# Nanobody variants against a Streptomyces carrier domain-containing protein

Target, a carrier domain-containing protein from Streptomyces: MTTATVNIEDLRALIAGALETEPDEVTDTAHFTDELEIDSLMLLEISTRIENAYGIPVDDVVISGVQTLAELHTFLTSRLGGEQSA

Starting nanobody, numbered sequentially along the chain: EVQLVESGGGLVQPGGSLRLSCAASGGTSSNYIMGWFRQAPGKEREFVAAIDMGSGRTAYADSVKGRFTISADNSKNTAYLQMNSLKPEDTAVYYCAKIDTNLRFDWGQGTLVTVSS

The predicted pose of the binder on its target:
């Protein structure tokens, strides 16, 4: 089971792809809604891509309240690394 | 207090079509997203489609693109999900969701869709 590690650069590319922008525009601390102008629909779309990649339900990602790439990386790492289902 | 009234589920043969409806009432929100999620037995709930009720912009899960169409009637605060070319793997309970600008979810009761020959 070597797929539990969350690569922040994979997340950056995932977000940039959903925004149709370059990965270097998605900095670690750029605020999703305030700086990247990500609206609720875009956040929902990003969350579906995260579910496809990591198996985290869409509503869990959305409810987490993360607003930056760094926060998202920390959230996913905690869910995949620290929270083991049976 | 938000209320979501879902309708349109049922049993249909593969290749068939169904149209789901979700009407929102009782809330104070003026801007929101309406969407559908689905949960098949033994699987986690997954996103299906969503529409921004203000702008009309839409998003779809890859598994349904080209087959499902989401639309809205803003005068009725209602979203519709037209499901065409249905497959057995589309069988699930479909949950309507109203999602506000702070990404708070209100969920409907769920509508069973069964695609079986």
């Amino acid at each position: 089971m070597t797929t539990a590690t969350v690569n922040i650069e994979d997340l950056r590319a995932l977000i940039a792809g959903a925004l149709e922008t370059e990965p270097d525009e998605v900095t670690d601390t750029a605020h999703f809604t305030d700086e990247l102008e990500i609206d609720s629909l875009m956040l929902l779309e990003i969350s579906t891509r995260i579910e496809n990649a990591y198996g985290i339900p869409v509503d869990d990602v959305v409810i987490s309240g993360v607003q930056t790439l760094a926060e998202l990386h920390t959230f996913l790492t905690s869910r995949l690394g620290g929270e083991q289902s049976a | 207090e938000v209320q979501l009234v879902e309708s349109g589920g049922g049993l249909v043969q593969p290749g068939g079509s169904l149209r789901l409806s979700c009407a929102a009432s009782g809330g104070t929100s003026s801007n929101y997203i309406m969407g559908w999620f689905r949960q098949a037995p033994g699987k986690e709930r997954e996103f299906v489609a969503a529409i921004d009720m203000g702008s009309g912009r839409t998003a779809y899960a890859d598994s349904v693109k080209g087959r499902f169409t989401i639309s809205a009637d803003n005068s009725k605060n209602t979203a519709y999900l037209q499901m065409n070319s249905l497959k057995p793997e589309d069988t699930a309970v479909y949950y309507c969701a109203k999602i506000d600008t702070n990404l708070r979810f209100d969920w409907g009761q769920g509508t069973l869709v069964t695609v079986s020959s």

Every structure and every effect on binding described here came from computation, not experiment.

## CDR3 and CDR1

The first variant, I99P, replaced a CDR3 isoleucine that lay against the target's Leu44. With this change in the binder, predicted affinity fell. The complex could not be modelled with confidence; proline may have bent the loop while giving up hydrophobic reach.

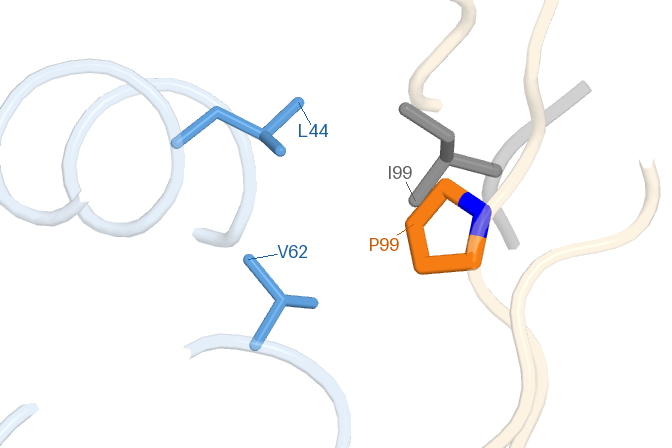
I99P near target Leu44 and Val62, with the old side chain in gray, the new one in orange and target residues in blue. In every panel, a dashed line is a polar contact in that particular model; some don't hold up in repeat predictions, and the text doesn't count them.

The next variant combined N31D, I33S and L103R. In CDR1, Asn31 had no consistent partner and Ile33 rested on target Ser40 and Leu41; in CDR3, Leu103 touched target Ser40, Leu43 and Val62. Predicted affinity increased greatly, and this became the running best. Asp31 only grazed target Ser40, but Ser33 hydrogen-bonded to Ser40 and the Leu41 backbone. Arg103 lay along target Leu43 and Gly65, hydrogen-bonding to Gln67 and the Val66 backbone. Satisfying these polar groups probably helped, though this variant alone could not apportion the credit.

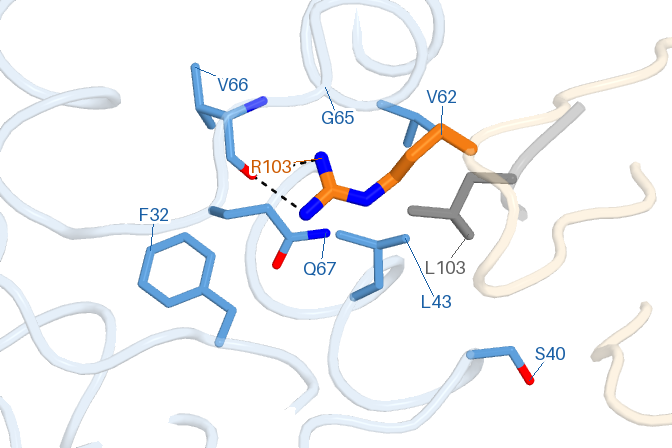
L103R among target Ser40, Leu43, Val62, Gly65, Val66 and Gln67.

I99L revisited the binder's Ile99, now against target Leu44 and Val62. The predicted effect on affinity was strongly detrimental. Leu99 kept both partners and added Ser40 and Leu43, but the binder's Thr101 left target Ser40, Trp107 left target Val58, and Arg45 switched its salt bridge from target Glu51 to Asp59. The different branching may have unsettled the surrounding fit.

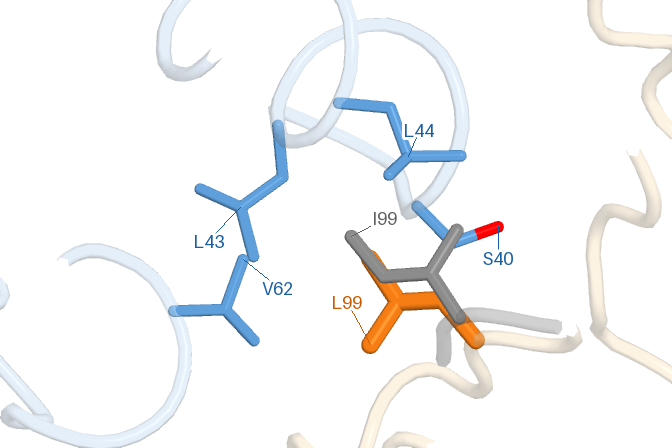
I99L beside target Ser40, Leu43, Leu44 and Val62.

S33V removed the binder hydroxyl at target Ser40 and Leu41. The model expected binding to fall sharply. Val33 touched both residues without any hydrogen bonds, and the binder's Thr101 lost target Asp39 and Ser40. Nonpolar contact seemed a poor substitute for serine's bonds.

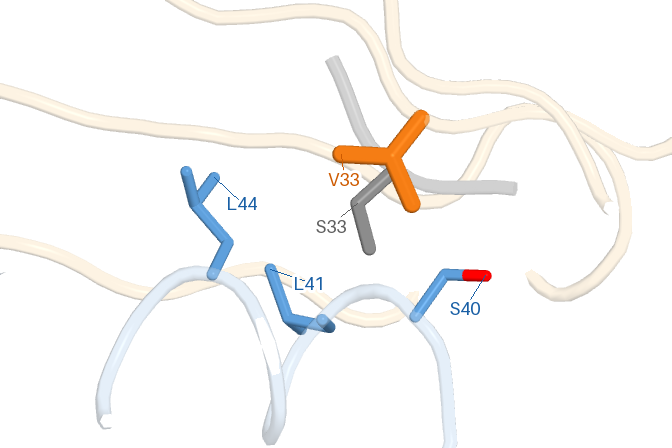
S33V facing target Ser40, Leu41 and Leu44.

S33D put a carboxylate in place of the same hydrogen-bonding serine. It appeared to impair predicted binding severely. Asp33 kept a hydrogen bond to target Ser40 and touched Leu41, but the backbone bonds disappeared. Polarity alone was evidently insufficient, and a negative charge near target Asp39 may have added a cost.

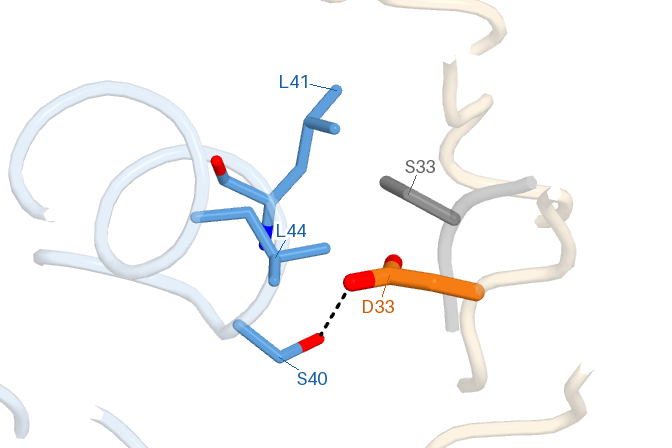
S33D facing target Ser40, Leu41 and Leu44.

## CDR2 and CDR3

A59R enlarged a CDR2 alanine that touched target Glu45. With arginine there, predicted affinity dropped steeply. Arg59 gained a salt bridge to target Glu20, a hydrogen bond to the Ala18 backbone and contact with Leu41. However, the binder's Ser33 lost its backbone bond to target Ser40, and Thr101 left target Asp39. The bulk may have bought peripheral contacts at the expense of central ones.

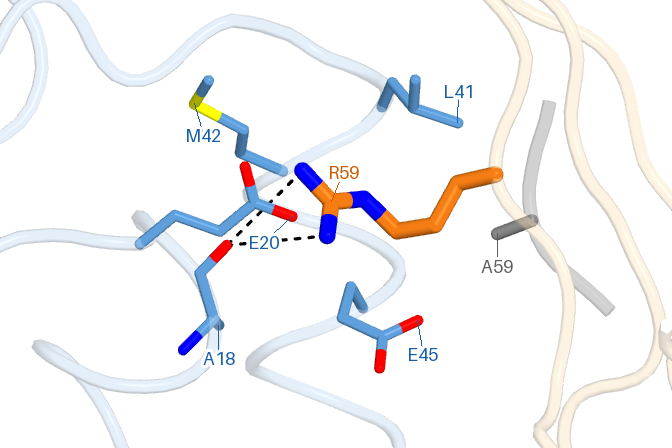
A59R with target Ala18, Glu20, Leu41, Met42 and Glu45.

R103L restored the binder's original leucine, replacing the arginine that hydrogen-bonded to target Val66 and Gln67. This variant's predicted affinity decreased greatly. Leu103 touched only target Leu43 and Val62, with no polar tip to bond to the loop beyond. This single reversal showed that Arg103 mattered to the running best.

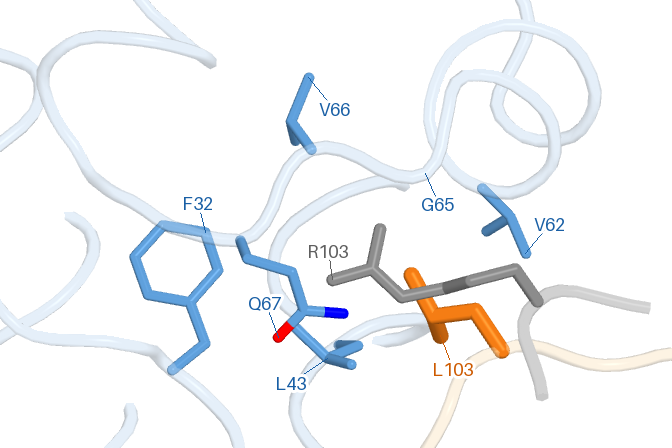
R103L near target Leu43, Val62, Gly65, Val66 and Gln67.

R57Q, D100L and F105L came together. The binder's Arg57 had paired with target Asp39 and touched Leu41, Asp100 had brushed target Ser40 and Leu43, and Phe105 had covered target Val58, Asp59 and Val62. The predicted effect was heavily detrimental. No reliable arrangement emerged, so the causes could not be separated, though losing a salt bridge and an aromatic ring were both plausible.

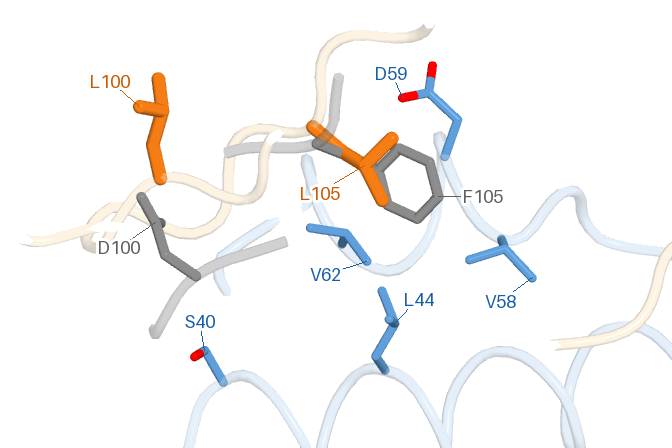
F105L and D100L with target Ser40, Leu44, Val58, Asp59 and Val62.

A50S added a hydroxyl to a CDR2 alanine that just reached target Leu41 and Leu44. The model expected a large fall in binding. It could not place the binder confidently; perhaps there was little room beyond a methyl group beside these leucines.

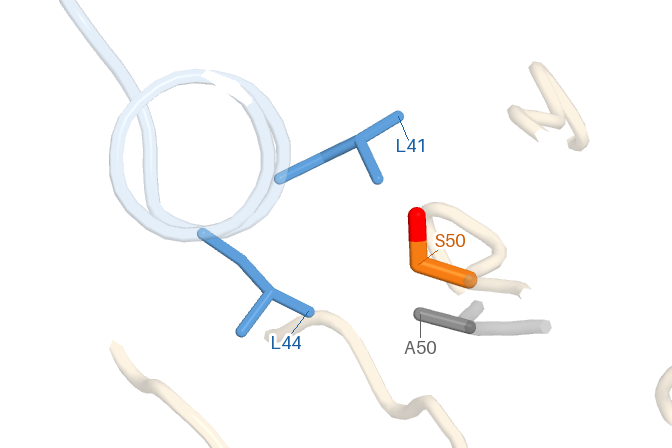
A50S next to target Leu41 and Leu44.

R103I exchanged the binder arginine spanning target Leu43 and the Gly65 to Gln67 loop for a branched hydrophobe. Modelled binding appeared badly impaired. Ile103 reached only target Val62, and the binder's Trp107 lost its hydrogen bond to target Asp59. Like leucine, isoleucine seemed too short and nonpolar to engage the loop.

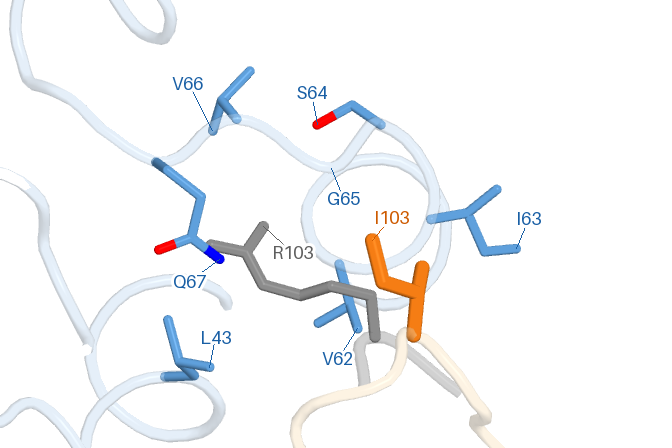
R103I with target Leu43 and the stretch from Val62 to Gln67.

A50V put a larger nonpolar group at the binder alanine that skimmed target Leu41 and Leu44. With valine there, predicted affinity fell steeply. The docking was again uncertain. Since polar and nonpolar replacements both fared badly, limited space was the likelier explanation.

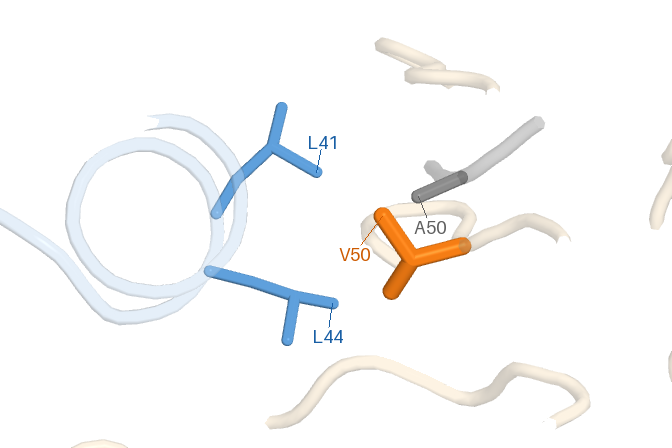
A50V next to target Leu41 and Leu44.

F105N replaced the CDR3 ring lying over target Val58, Asp59 and Val62. The variant's predicted affinity decreased sharply. No dependable complex was obtained, and a small amide probably could not cover the two valines as phenylalanine had.

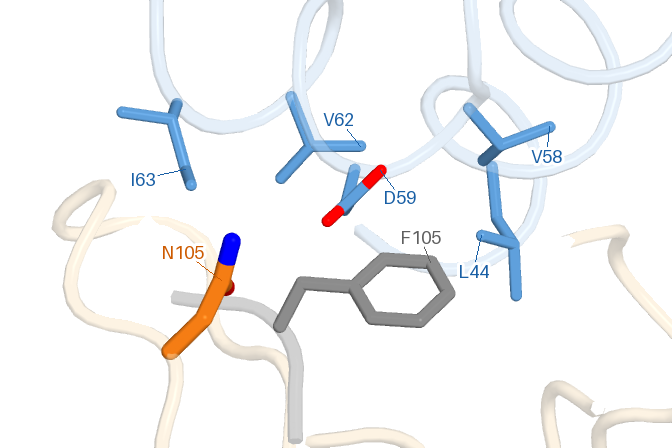
F105N near target Leu44, Val58, Asp59, Val62 and Ile63.

## The loops around target Asp39 to Leu43

S33I, D52E and R103L were combined. The binder's Ser33 had bonded to target Ser40 and Leu41, and Arg103 to Val66 and Gln67, while Asp52 in CDR2 touched target Leu41 close to the like-charged Asp39. The predicted effect on affinity was strongly detrimental. The binder shifted position: Ile33 touched target Ser40 and Leu41 without hydrogen bonds, Glu52 grazed Leu41, and Leu103 met only Val62. Removing both polar anchors probably contributed, consistent with the single changes at those positions.

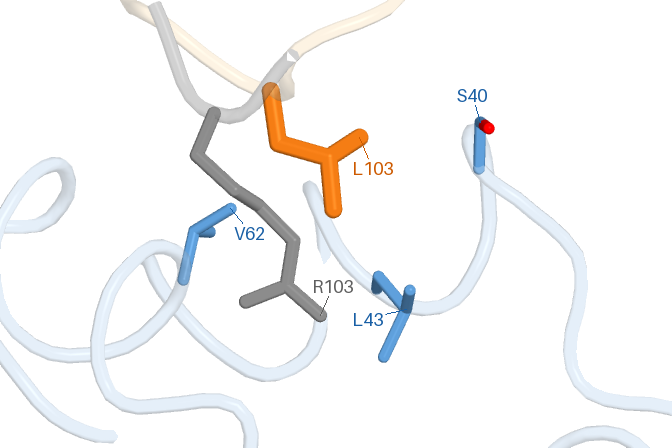
R103L near target Ser40, Leu43 and Val62, with the old binder laid onto the new pose.

Y32L, S33T and A59I altered the binder's Tyr32, which brushed target Ser40, Ser33, which bonded to Ser40 and Leu41, and Ala59, which touched Glu45. The model expected binding to fall. Leu32 had no regular partner, and Thr33 made contact without hydrogen bonds despite its hydroxyl. Ile59 spread across target Leu41, Leu44 and Glu45, but the binder's Arg45 and Arg57 lost their salt bridges. Lost polar contacts may have outweighed the added packing, though no change could be singled out.

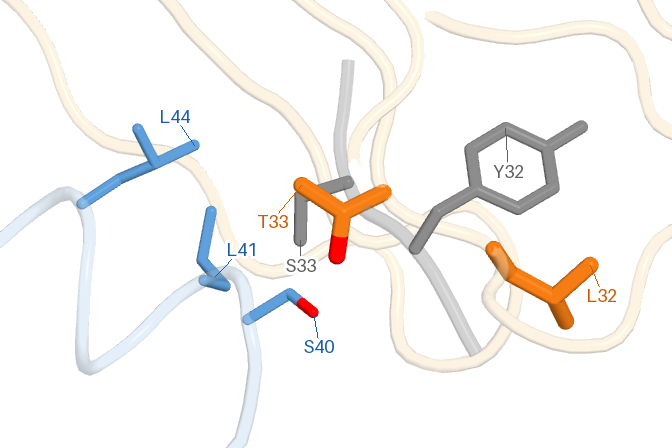
S33T and Y32L near target Ser40, Leu41 and Leu44.

R57Y replaced the CDR2 arginine that formed a salt bridge with target Asp39 and leaned on Leu41. It appeared to impair modelled binding greatly. The binder's placement became uncertain, plausibly because a neutral ring could not balance the target's negative charge.

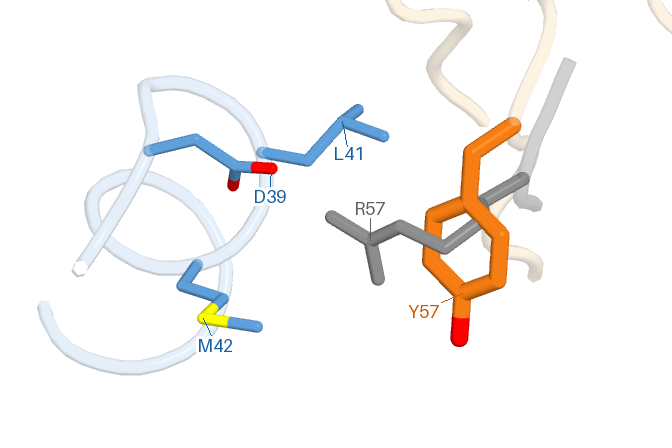
R57Y near target Asp39, Leu41 and Met42.

T101L changed a CDR3 threonine resting against target Asp39 and Ser40. With leucine in the binder, predicted affinity rose, and this variant became the running best. Leu101 touched the same two residues, so the contacts did not explain the gain; a larger nonpolar side chain may simply have covered them better.

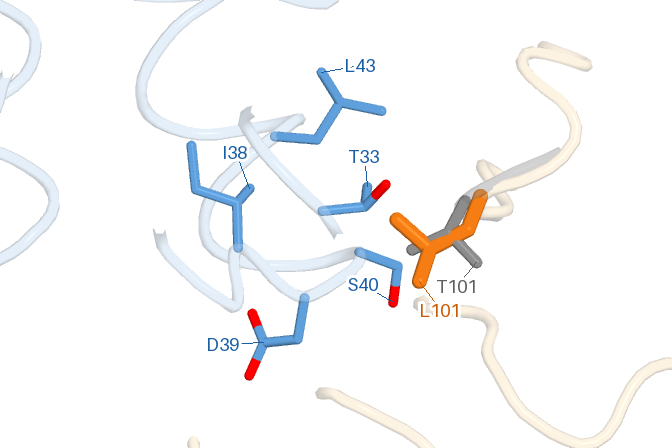
T101L with target Thr33, Ile38, Asp39, Ser40 and Leu43.

Y32H, made on this new background, swapped the CDR1 tyrosine that lightly touched target Ser40. The variant's predicted affinity was maintained, and the change was not carried forward. His32 made the same glancing contact, suggesting that little depended on which ring sat there.

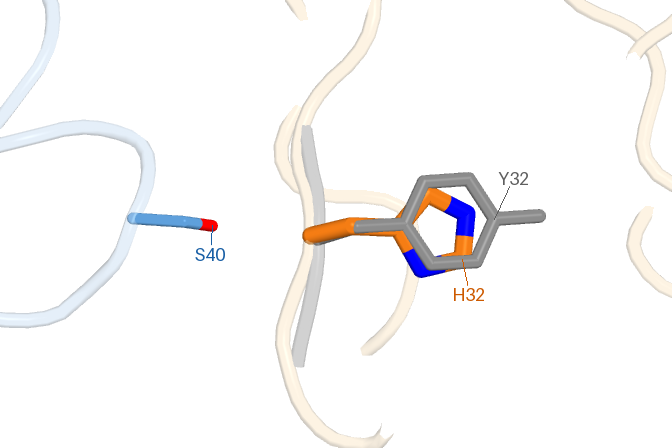
Y32H beside target Ser40.

D52E lengthened the binder aspartate that touched target Leu41 near Asp39. Essentially no effect on affinity was expected, and the running best stood. Glu52 kept the Leu41 contact and no longer sat close to Asp39, so that apparent repulsion may have cost little.

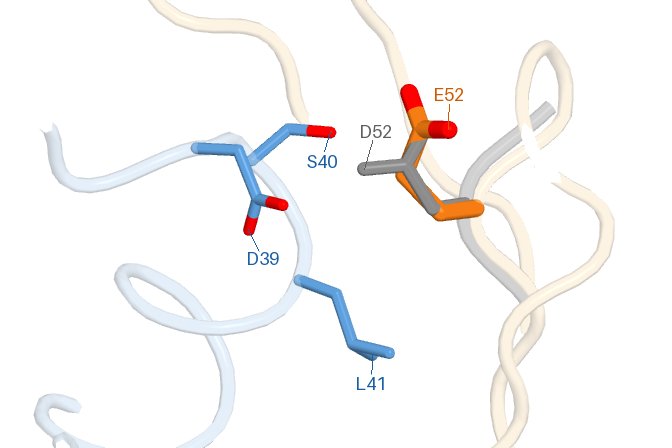
D52E near target Asp39, Ser40 and Leu41.

## CDR2 and CDR3 along target Leu41 to Val66

A50I, R103M and F105L were tried together. The binder's Ala50 had skimmed target Leu41 and Leu44, and Phe105 had covered Val58, Asp59 and Val62. Arg103 now lay on target Leu43, Val62 and Gly65, bonding to the Val62 and Val66 backbones. The model expected binding to fall steeply. It found no trustworthy arrangement; crowding, lost hydrogen bonds and the missing ring could each have contributed.

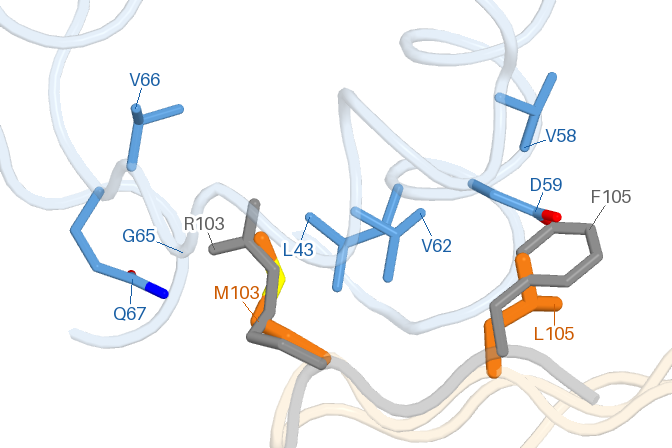
R103M and F105L with target Leu43, Val58, Asp59, Val62 and Gly65 to Gln67.

## The whole interface

The overall best carried N31D, I33S, T101L and L103R. It was predicted to bind far better than the start, with moderate confidence in the modelled interface.

Final sequence: EVQLVESGGGLVQPGGSLRLSCAASGGTSSDYSMGWFRQAPGKEREFVAAIDMGSGRTAYADSVKGRFTISADNSKNTAYLQMNSLKPEDTAVYYCAKIDLNRRFDWGQGTLVTVSS

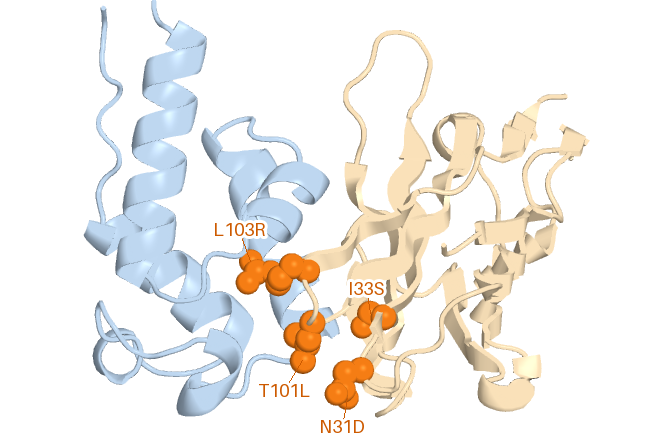
The final complex, with the target in pale blue, the binder in pale orange and side chains that differ from the start as orange spheres.

The predictions favored a hydrophobic center held between precise polar contacts. In the binder, Ile99 covered target Leu43, Leu44 and Val62, and Phe105 covered Val58, Asp59 and Val62, supported by framework Phe37, Phe47 and Trp107. Position 33 wanted a small hydrogen-bonding serine at target Ser40 and Leu41, and position 103 a long arginine able to bond to the target's backbone around Val66. Arg57 supplied a positive charge opposite target Asp39, and leucine was preferred to threonine at 101. Histidine at 32 and glutamate at 52 were tolerated, while Asp31 was never tested alone.

The predictions argued against enlarging binder Ala50, putting arginine at 59, reshaping Ile99, removing the Phe105 ring, or replacing Ser33, Arg57 or Arg103. Extra contacts were not favored when they came at the expense of existing ones.